Redesigning a helical minibinder against a low molecular weight phosphatase family protein

The target is a low molecular weight phosphatase family protein from Micrococcales, and the sequence used may be only one domain of it.

Target sequence: MSRRARRRQAPVAVLTVCTGNICRSPLAEQLLRSRFADDPRFEFGSAGLEAVAGAPMDPAAARQLVALGGDPAGLIGEQIGERHADAADLILTMTRSQRDEVVRRFPRSVRRVFTLAEFSALLDLDESQAATADPRALIEEASRRRSEVRLGEADDVVDPIDAADEVHARVASQVAGYVDAIAAGLGRS

The binder is a 66-residue helical minibinder, and its starting sequence served as the first parent.

Starting design: NDLEDYLELIKEFVEEIDFSKDQFEELIEEFKEEFKEELEELSPEEKEYIKEKMEEIKEIWEEKNQ

Predicted complex (target, then binder):
């Protein structure tokens, strides 16, 4: 049984990735989980490229998650490894440099790695919603159309570590916006 | 077509990222594994075209690793 055939039998595994896995990627993970609550088609997790392994969510980032209705309890930093990259059907990074680094470390993931901004923009290109309800097909289509969007530095989600609460709030709002667009694009069945 | 789109994606990343030999080989092997059946069904002309594209990508990688 091929990897493609095997994956069609399981929930779509979505992994969010940042550097430390204590600010941005746990926030994105929890917001995605909230948008897809009770949807058995999806599983969510997060990891970090240089994780603070075992650490809880950063207190300032956790306050933003709570303000957005989420729960930071039990979120623990995890270092991304080959196990995470192989299991994920979709890997969503915060910045283009993080996307490139995931691809460098885990080249087999090349078709499945995007930034949040990139993936949300690619999903927004599809104006016909009757075409498919299959999330894996949407991910494959996004990968095929990657060159149709152009993202810059302003679209990256900056690291808010050690920044003031208003920076954390702007980062959280940016992440929530991308997550809302992704949820709309993947959730249309 | 999906094969061409995937090879173009590989080419773009090889142009931007410094892959080690093992990492580059993994990138190419994933392409071959994902499209194993499609590659077997190609005409001789199509196989030659794909081979040429893969050699172009390899040359780009080799140039970066001199």
């Amino acid at each position: 049984m091929s990897r493609r055939a095997r994956r069609r039998q399981a929930p779509v595994a979505v992994l969010t990735v940042c550097t430390g896995n204590i600010c941005r990627s746990p926030l994105a993970e929890q917001l995605l989980r909230s948008r897809f609550a009770d949807d058995p088609r999806f599983e969510f997790g997060s990891a970090g490229l240089e994780a603070v392994a075992g650490a809880p969510m950063d207190p300032a980032a956790a306050r933003q998650l709570v303000a957005l209705g989420g729960d930071p309890a039990g979120l623990i930093g995890e270092q991304i490894g080959e196990r995470h990259a192989d299991a994920a059907d979709l890997i969503l990074t915060m910045t283009r440099s993080q996307r490139d680094e995931v691809v460098r470390r885990f080249p087999r993931s090349v078709r499945r790695v995007f930034t949040l901004a990139e993936f949300s923009a690619l999903l927004d290109l599809d104006e016909s919603q009757a075409a498919t309800a299959d999330p894996r097909a949407l991910i494959e289509e996004a990968s095929r159309r990657r060159s149709e969007v152009r993202l810059g530095e302003a679209d990256d989600v900056v690291d808010p570590i050690d920044a003031a609460d208003e920076v954390h709030a702007r980062v959280a709002s940016q992440v929530a916006g991308y997550v809302d667009a992704i949820a709309a694009g993947l959730g249309r069945s | 077509n999906d094969l061409e789109d995937y090879l173009e994606l590989i080419k773009e990343f090889v142009e931007e990222i410094d892959f080690s030999k093992d990492q580059f080989e993994e990138l190419i092997e994933e392409f071959k594994e994902e499209f194993k059946e499609e590659l077997e069904e190609l005409s001789p002309e199509e196989k030659e075209y794909i081979k040429e594209k893969m050699e172009e990508i390899k040359e780009i990688w080799e140039e970066k690793n001199q």

Structures and outcomes here are computed, not measured: each effect was judged by comparing how a structure prediction model rated the interfaces. Whether any of these designs really binds is unknown.

The site on the target is mostly helical and strikingly basic. Arg3, Arg4, Arg99, Arg104, Arg105, Arg108, Arg111, Arg144 and Arg146 all lie in or around it, while Val103, Pro107 and Val110 supply a smaller nonpolar surface and Asp100 adds a local negative charge. The binder meets it with its first two helices and the loop between them. In the starting model, Tyr6, Leu9 and Phe13 of helix 1 lie against the target near Val110, and Ile17 and Phe19 of the loop reach Val103 and Arg104. On helix 2, Gln23 hydrogen-bonds to the backbone of Arg104, Leu27 touches Pro107 and Val110, and Glu30, Glu33 and Glu34 form salt bridges with target arginines.

The first variant carried Leu9→Trp, in the middle of the helix 1 contact surface. The modelled interface deteriorated sharply, and the parent was kept. Leu9 had rested against the target's Val110, Arg111 and Arg146; Trp9 kept Val110 and Arg146 but lost Arg111. Nearby, the binder's Tyr6 lost its contact with Val110, and Asp2 lost its salt bridge with Arg144. The likely reason is size: the bulky indole seems to have disturbed neighbours that the compact leucine left in place.

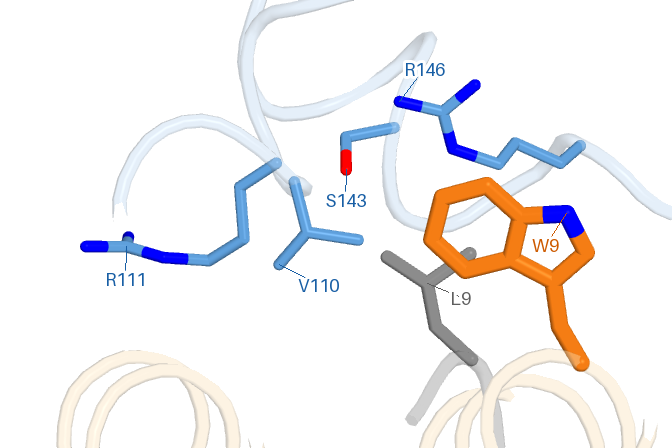
Close-up of Leu9→Trp, with the old side chain in gray, the new one in orange and the target's Val110, Arg111, Ser143 and Arg146 in blue. Here and below, any dashes link polar atoms that lie close in one sampled model; the text goes by what most predictions agree on, which may be fewer bonds.

Next, Phe13→Ile on helix 1 was combined with Glu30→Gln on helix 2, again on the starting design. Predicted affinity was far lower, so the parent stayed. Phe13 had touched Val103 and Val110 of the target, whereas Ile13 reached only Val110. Gln30 still contacted Arg108 and hydrogen-bonded to it, but the salt bridge made by Glu30 was gone. A smaller nonpolar contact and a lost charge pair could each have contributed; the pairing does not show how much.

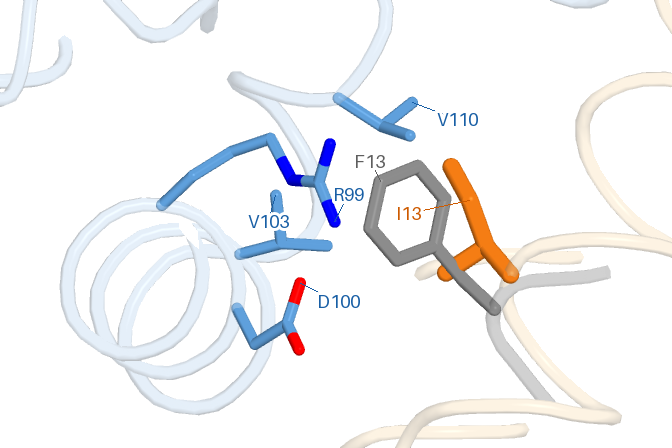
Close-up of Phe13→Ile, with the target's Arg99, Asp100, Val103 and Val110.

Glu30→Phe was then tried alone. This substitution is predicted to impair binding, and the parent was retained. Phe30 still lay against the target's Arg108, and the binder's Glu26 gained a contact with the same arginine, but the salt bridge from position 30 disappeared. Opposite a cationic side chain, a carboxylate probably offers more than an uncharged ring.

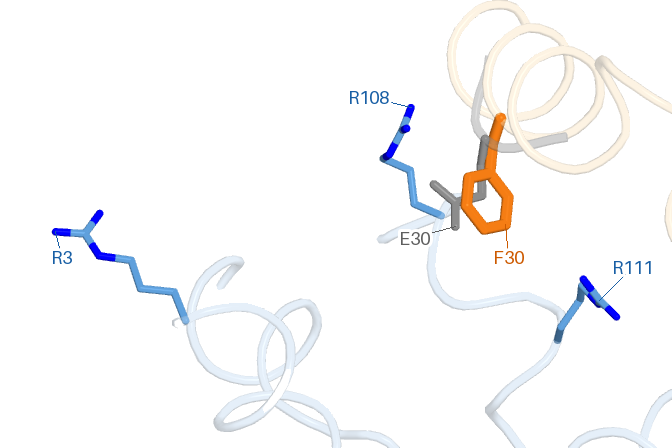
Close-up of Glu30→Phe, with the target's Arg3, Arg108 and Arg111.

Two helix 1 contacts changed together in the next variant, Tyr6→Lys and Leu9→Tyr. The substitutions are expected to reduce affinity greatly, and the starting design remained the parent. Tyr6 had covered Val110 and Arg111, and Leu9 had covered those two plus Arg146. Neither replacement was placed reliably by the model, so the new contacts cannot be described. Lysine does bring a positive charge to a surface already crowded with arginines, a plausible part of the problem, though the two effects cannot be separated.

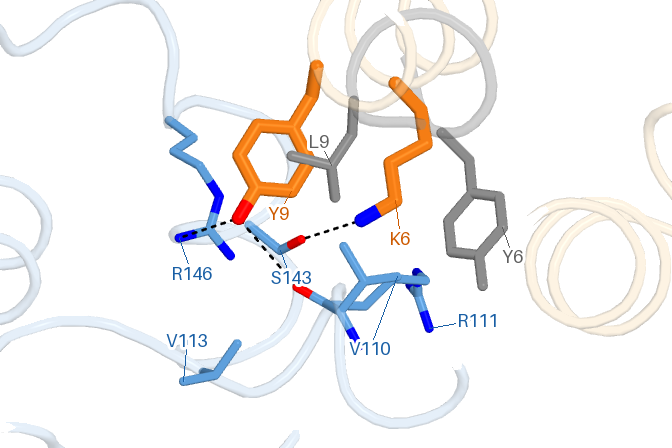
Close-up of Leu9→Tyr and Tyr6→Lys, with the target's Val110, Arg111, Val113, Ser143 and Arg146.

Glu16→Arg, near the end of helix 1, reversed a charge. The modelled interface improved, and this variant became the new parent. Glu16 had sat close to the target's Asp100, acid facing acid. Arg16 formed a salt bridge with Asp100 and also packed against it, although it came near Arg99, a like charge. Since this was the only substitution, the gain belongs to it, and replacing repulsion with attraction at Asp100 is the likely reason.

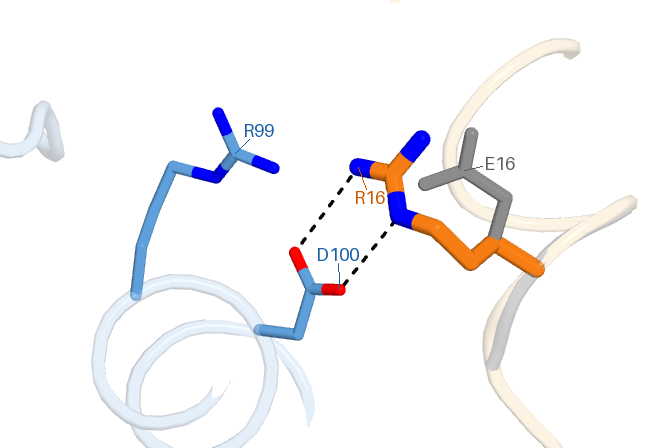
Close-up of Glu16→Arg, with the target's Arg99 and Asp100.

With Arg16 now in the parent, Tyr6→His was tested on helix 1. Predicted affinity was essentially unchanged, and the substitution was not carried forward. His6 kept the contact with the target's Arg111 but gave up the one with Val110, while the binder's Glu34 gained a contact with Arg111. The smaller aromatic ring appears to be an adequate stand-in for tyrosine here.

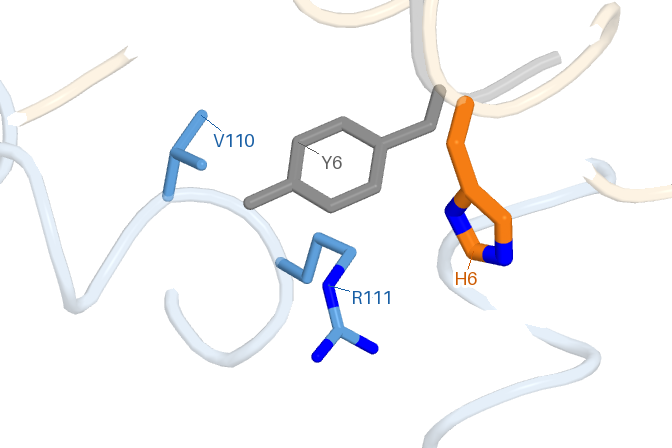
Close-up of Tyr6→His, with the target's Val110 and Arg111.

Asp18→Asn removed a negative charge from the loop after helix 1. The modelled interface stayed about the same, and the parent was unchanged. Asp18 had only a marginal contact with the target's Arg104, and Asn18 was no closer. With so little contact before or after, the charge at this position probably counts for little.

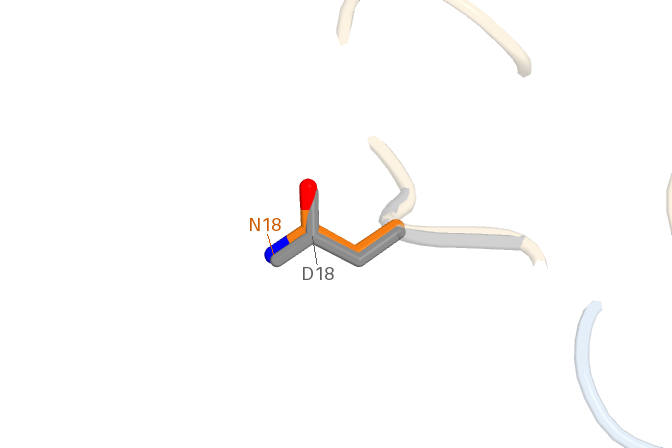
Close-up of Asp18→Asn, with no target residue close enough to be drawn.

Phe13→Trp and Glu30→Asp were made together on the Arg16 parent. Predicted affinity decreased, and neither was kept. Trp13 held on to Val103 and Val110 and added Arg99, yet the binder's Arg16 lost its packing against Asp100. Asp30 kept a salt bridge with Arg108, but the one that Glu30 made with Arg3 in this parent was lost. Aspartate's shorter side chain may explain that lost reach; which substitution did more harm is unresolved.

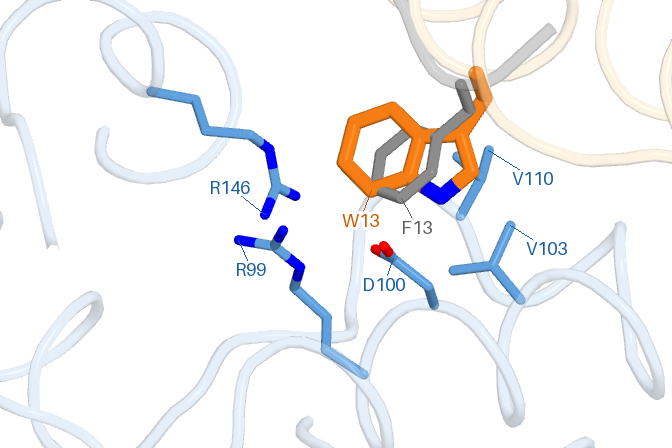
Close-up of Phe13→Trp, with the target's Arg99, Asp100, Val103, Val110 and Arg146.

Ile17→Lys in the loop came with Glu26→Ile on helix 2. The pair is predicted to impair binding, so the parent stood. Lys17 gained a salt bridge with the target's Glu101 and still touched Asp100 and Arg104, but no longer Val103. Ile26 kept Pro107 and added Arg108. Elsewhere the binder's Asp2 and Glu30 lost salt bridges with Arg144 and Arg108. Both substitutions make the binder less negative against a basic surface, a plausible but unseparated cause.

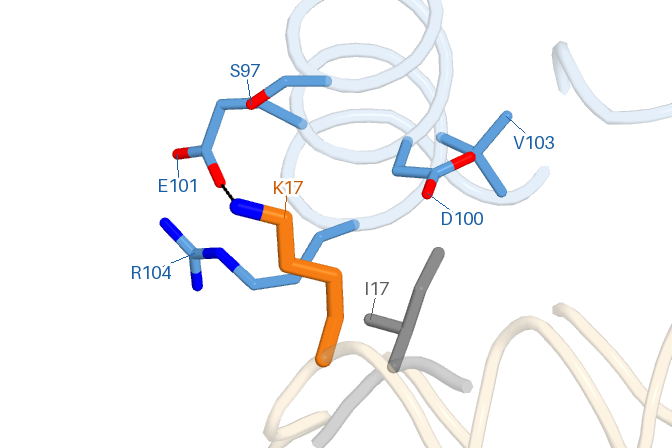
Close-up of Ile17→Lys, with the target's Ser97, Asp100, Glu101, Val103 and Arg104.

Phe13→Tyr and Ile17→Val were introduced together in the next variant. Binding is predicted to improve, and both substitutions passed into the new parent alongside Arg16. Tyr13 preserved the contacts with Val103 and Val110, added one with Asp100, and hydrogen-bonded to Arg99. Val17 kept Asp100 and Arg104 but lost Val103. Tyrosine's added polar group, on a ring that still covers the nonpolar patch, is the likelier source of the gain, but the pair was never split.

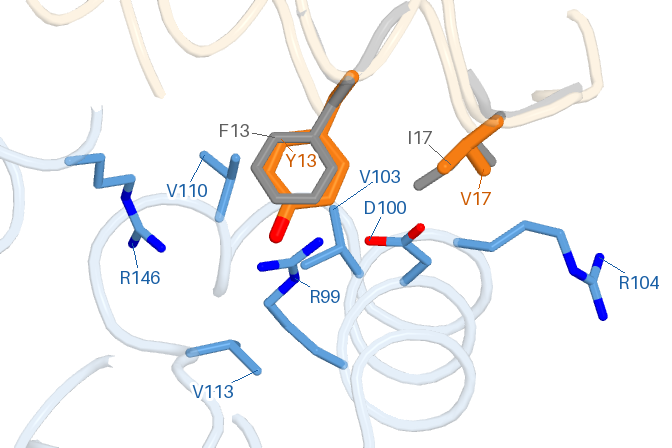
Close-up of Phe13→Tyr and Ile17→Val, with the target's Arg99, Asp100, Val103, Arg104, Val110, Val113 and Arg146.

On this updated parent, Tyr6→Phe was paired with Ser20→Thr in the loop. The modelled interface was practically unaltered, and the parent was kept. Phe6 made the same contacts with Val110 and Arg111 as Tyr6, and position 20 had no steady target contact with either residue. The binder's Glu34 lost its salt bridge with Arg4, without a visible net cost. The hydroxyl of Tyr6 therefore seems dispensable.

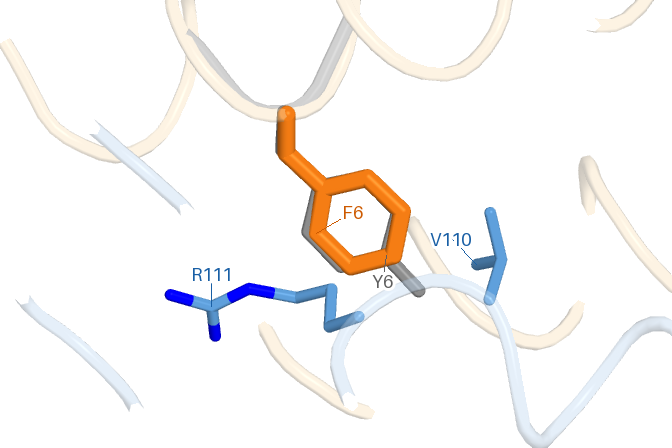
Close-up of Tyr6→Phe, with the target's Val110 and Arg111.

Asp18→Asn returned, now with Glu59→Arg on helix 3. Predicted affinity was again about level with the parent, which was retained. Residue 18 remained at the margin of Arg104, and residue 59 had no steady contact with the target before or after. Even a full charge reversal at position 59 did little, presumably because it lies away from the interface.

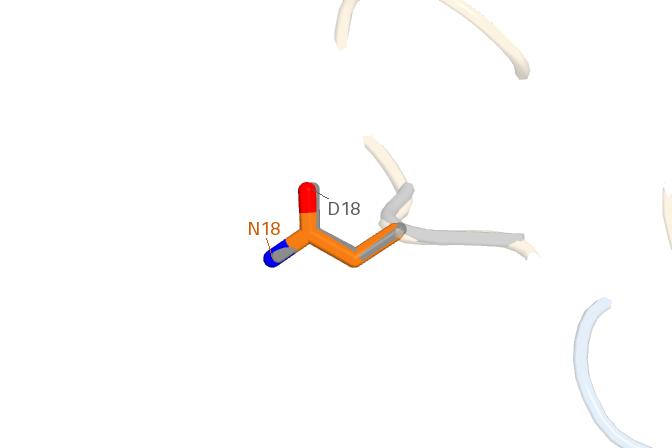
Close-up of Asp18→Asn, with no target residue close enough to be drawn.

Lys36→Glu reversed a charge on helix 2. No meaningful change in affinity is predicted, and the substitution was not adopted. Neither Lys36 nor Glu36 held a steady contact with the target, so added negative charge at this spot apparently gains nothing from the arginines.

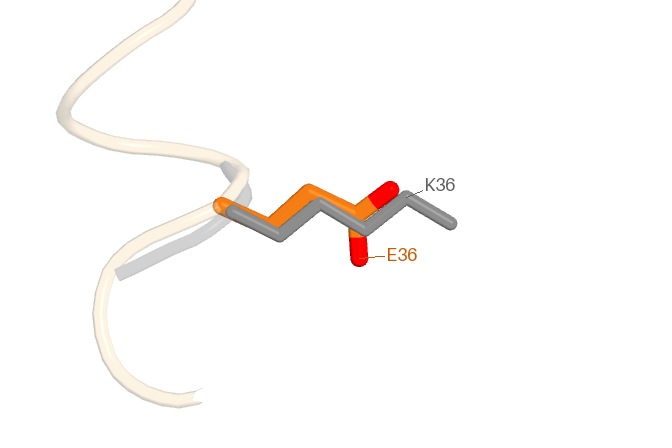
Close-up of Lys36→Glu, with no target residue close enough to be drawn.

Phe19→Trp in the loop and Glu30→Trp on helix 2 brought in two large aromatic residues. The modelled interface deteriorated, and the parent remained in place. Trp19 gained a hydrogen bond to the backbone of Val103 and Arg104 and touched Pro107, but lost its packing on Val103. Trp30 still lay against Arg108 without the salt bridge. The binder's Gln23, Glu26 and Leu27 also lost contacts. The missing charge at position 30 is a likely contributor; the part played by Trp19 is unclear.

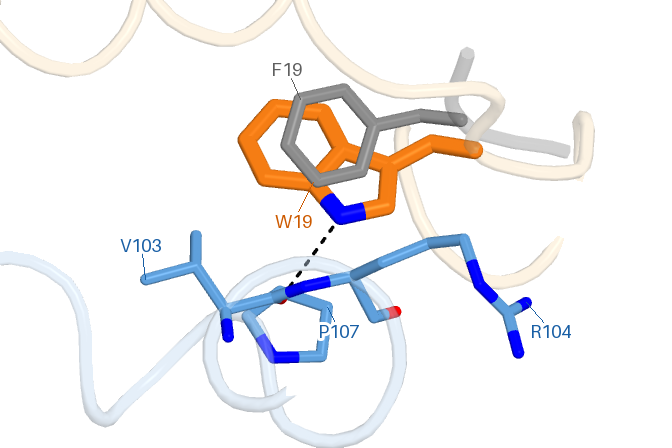
Close-up of Phe19→Trp, with the target's Val103, Arg104 and Pro107.

Asn1→Ser at the start of the chain accompanied a second test of Tyr6→Phe. Predicted affinity held steady, and the parent was not replaced. Phe6 again reproduced the contacts of Tyr6 with Val110 and Arg111, while residue 1 had no steady target contact in either form. This agrees with the idea that position 6 needs its ring more than its hydroxyl.

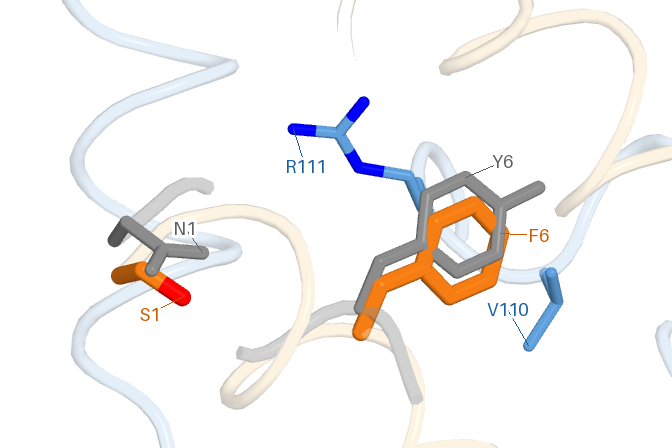
Close-up of Tyr6→Phe and Asn1→Ser, with the target's Val110 and Arg111.

The best design overall is therefore the parent carrying Phe13→Tyr, Glu16→Arg and Ile17→Val, whose predicted affinity is far higher than that of the starting design.

Final design: NDLEDYLELIKEYVERVDFSKDQFEELIEEFKEEFKEELEELSPEEKEYIKEKMEEIKEIWEEKNQ

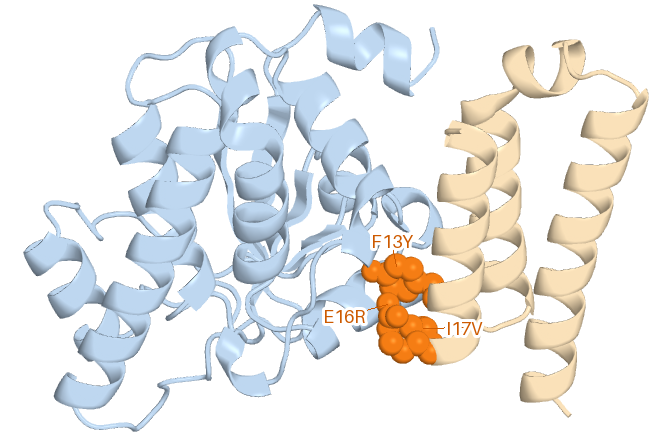
The whole final complex, with the target in pale blue, the binder in pale orange and the side chains that differ from the start as orange spheres.

Taken together, the predictions favor a binder that matches this target's charges while keeping a modest nonpolar core. Position 16 should be basic, to pair with Asp100, and this is the clearest lesson because the substitution was tested alone. Position 30 should stay glutamate: phenylalanine alone was worse, and the glutamine, aspartate and tryptophan variants also fell short, though each had a partner. Glu33 and Glu34 make similar pairings with arginines but were never varied.

In the nonpolar core, position 9 favors leucine over tryptophan, and tyrosine also fared badly there, alongside Lys6. Position 6 tolerates tyrosine, phenylalanine or histidine, so an aromatic ring appears sufficient; lysine is best avoided, with the same caveat. At position 13, tyrosine looks best, combining nonpolar cover with a polar link to Arg99, and valine suits position 17, but those two were only tested together. Phe19 and Leu27 are reasonable to keep, on the evidence of their contacts alone. Changes at positions 18 and 36 had little predicted effect, and those at 1, 20 and 59 showed none in combination, so effort is better spent on the residues that touch the target.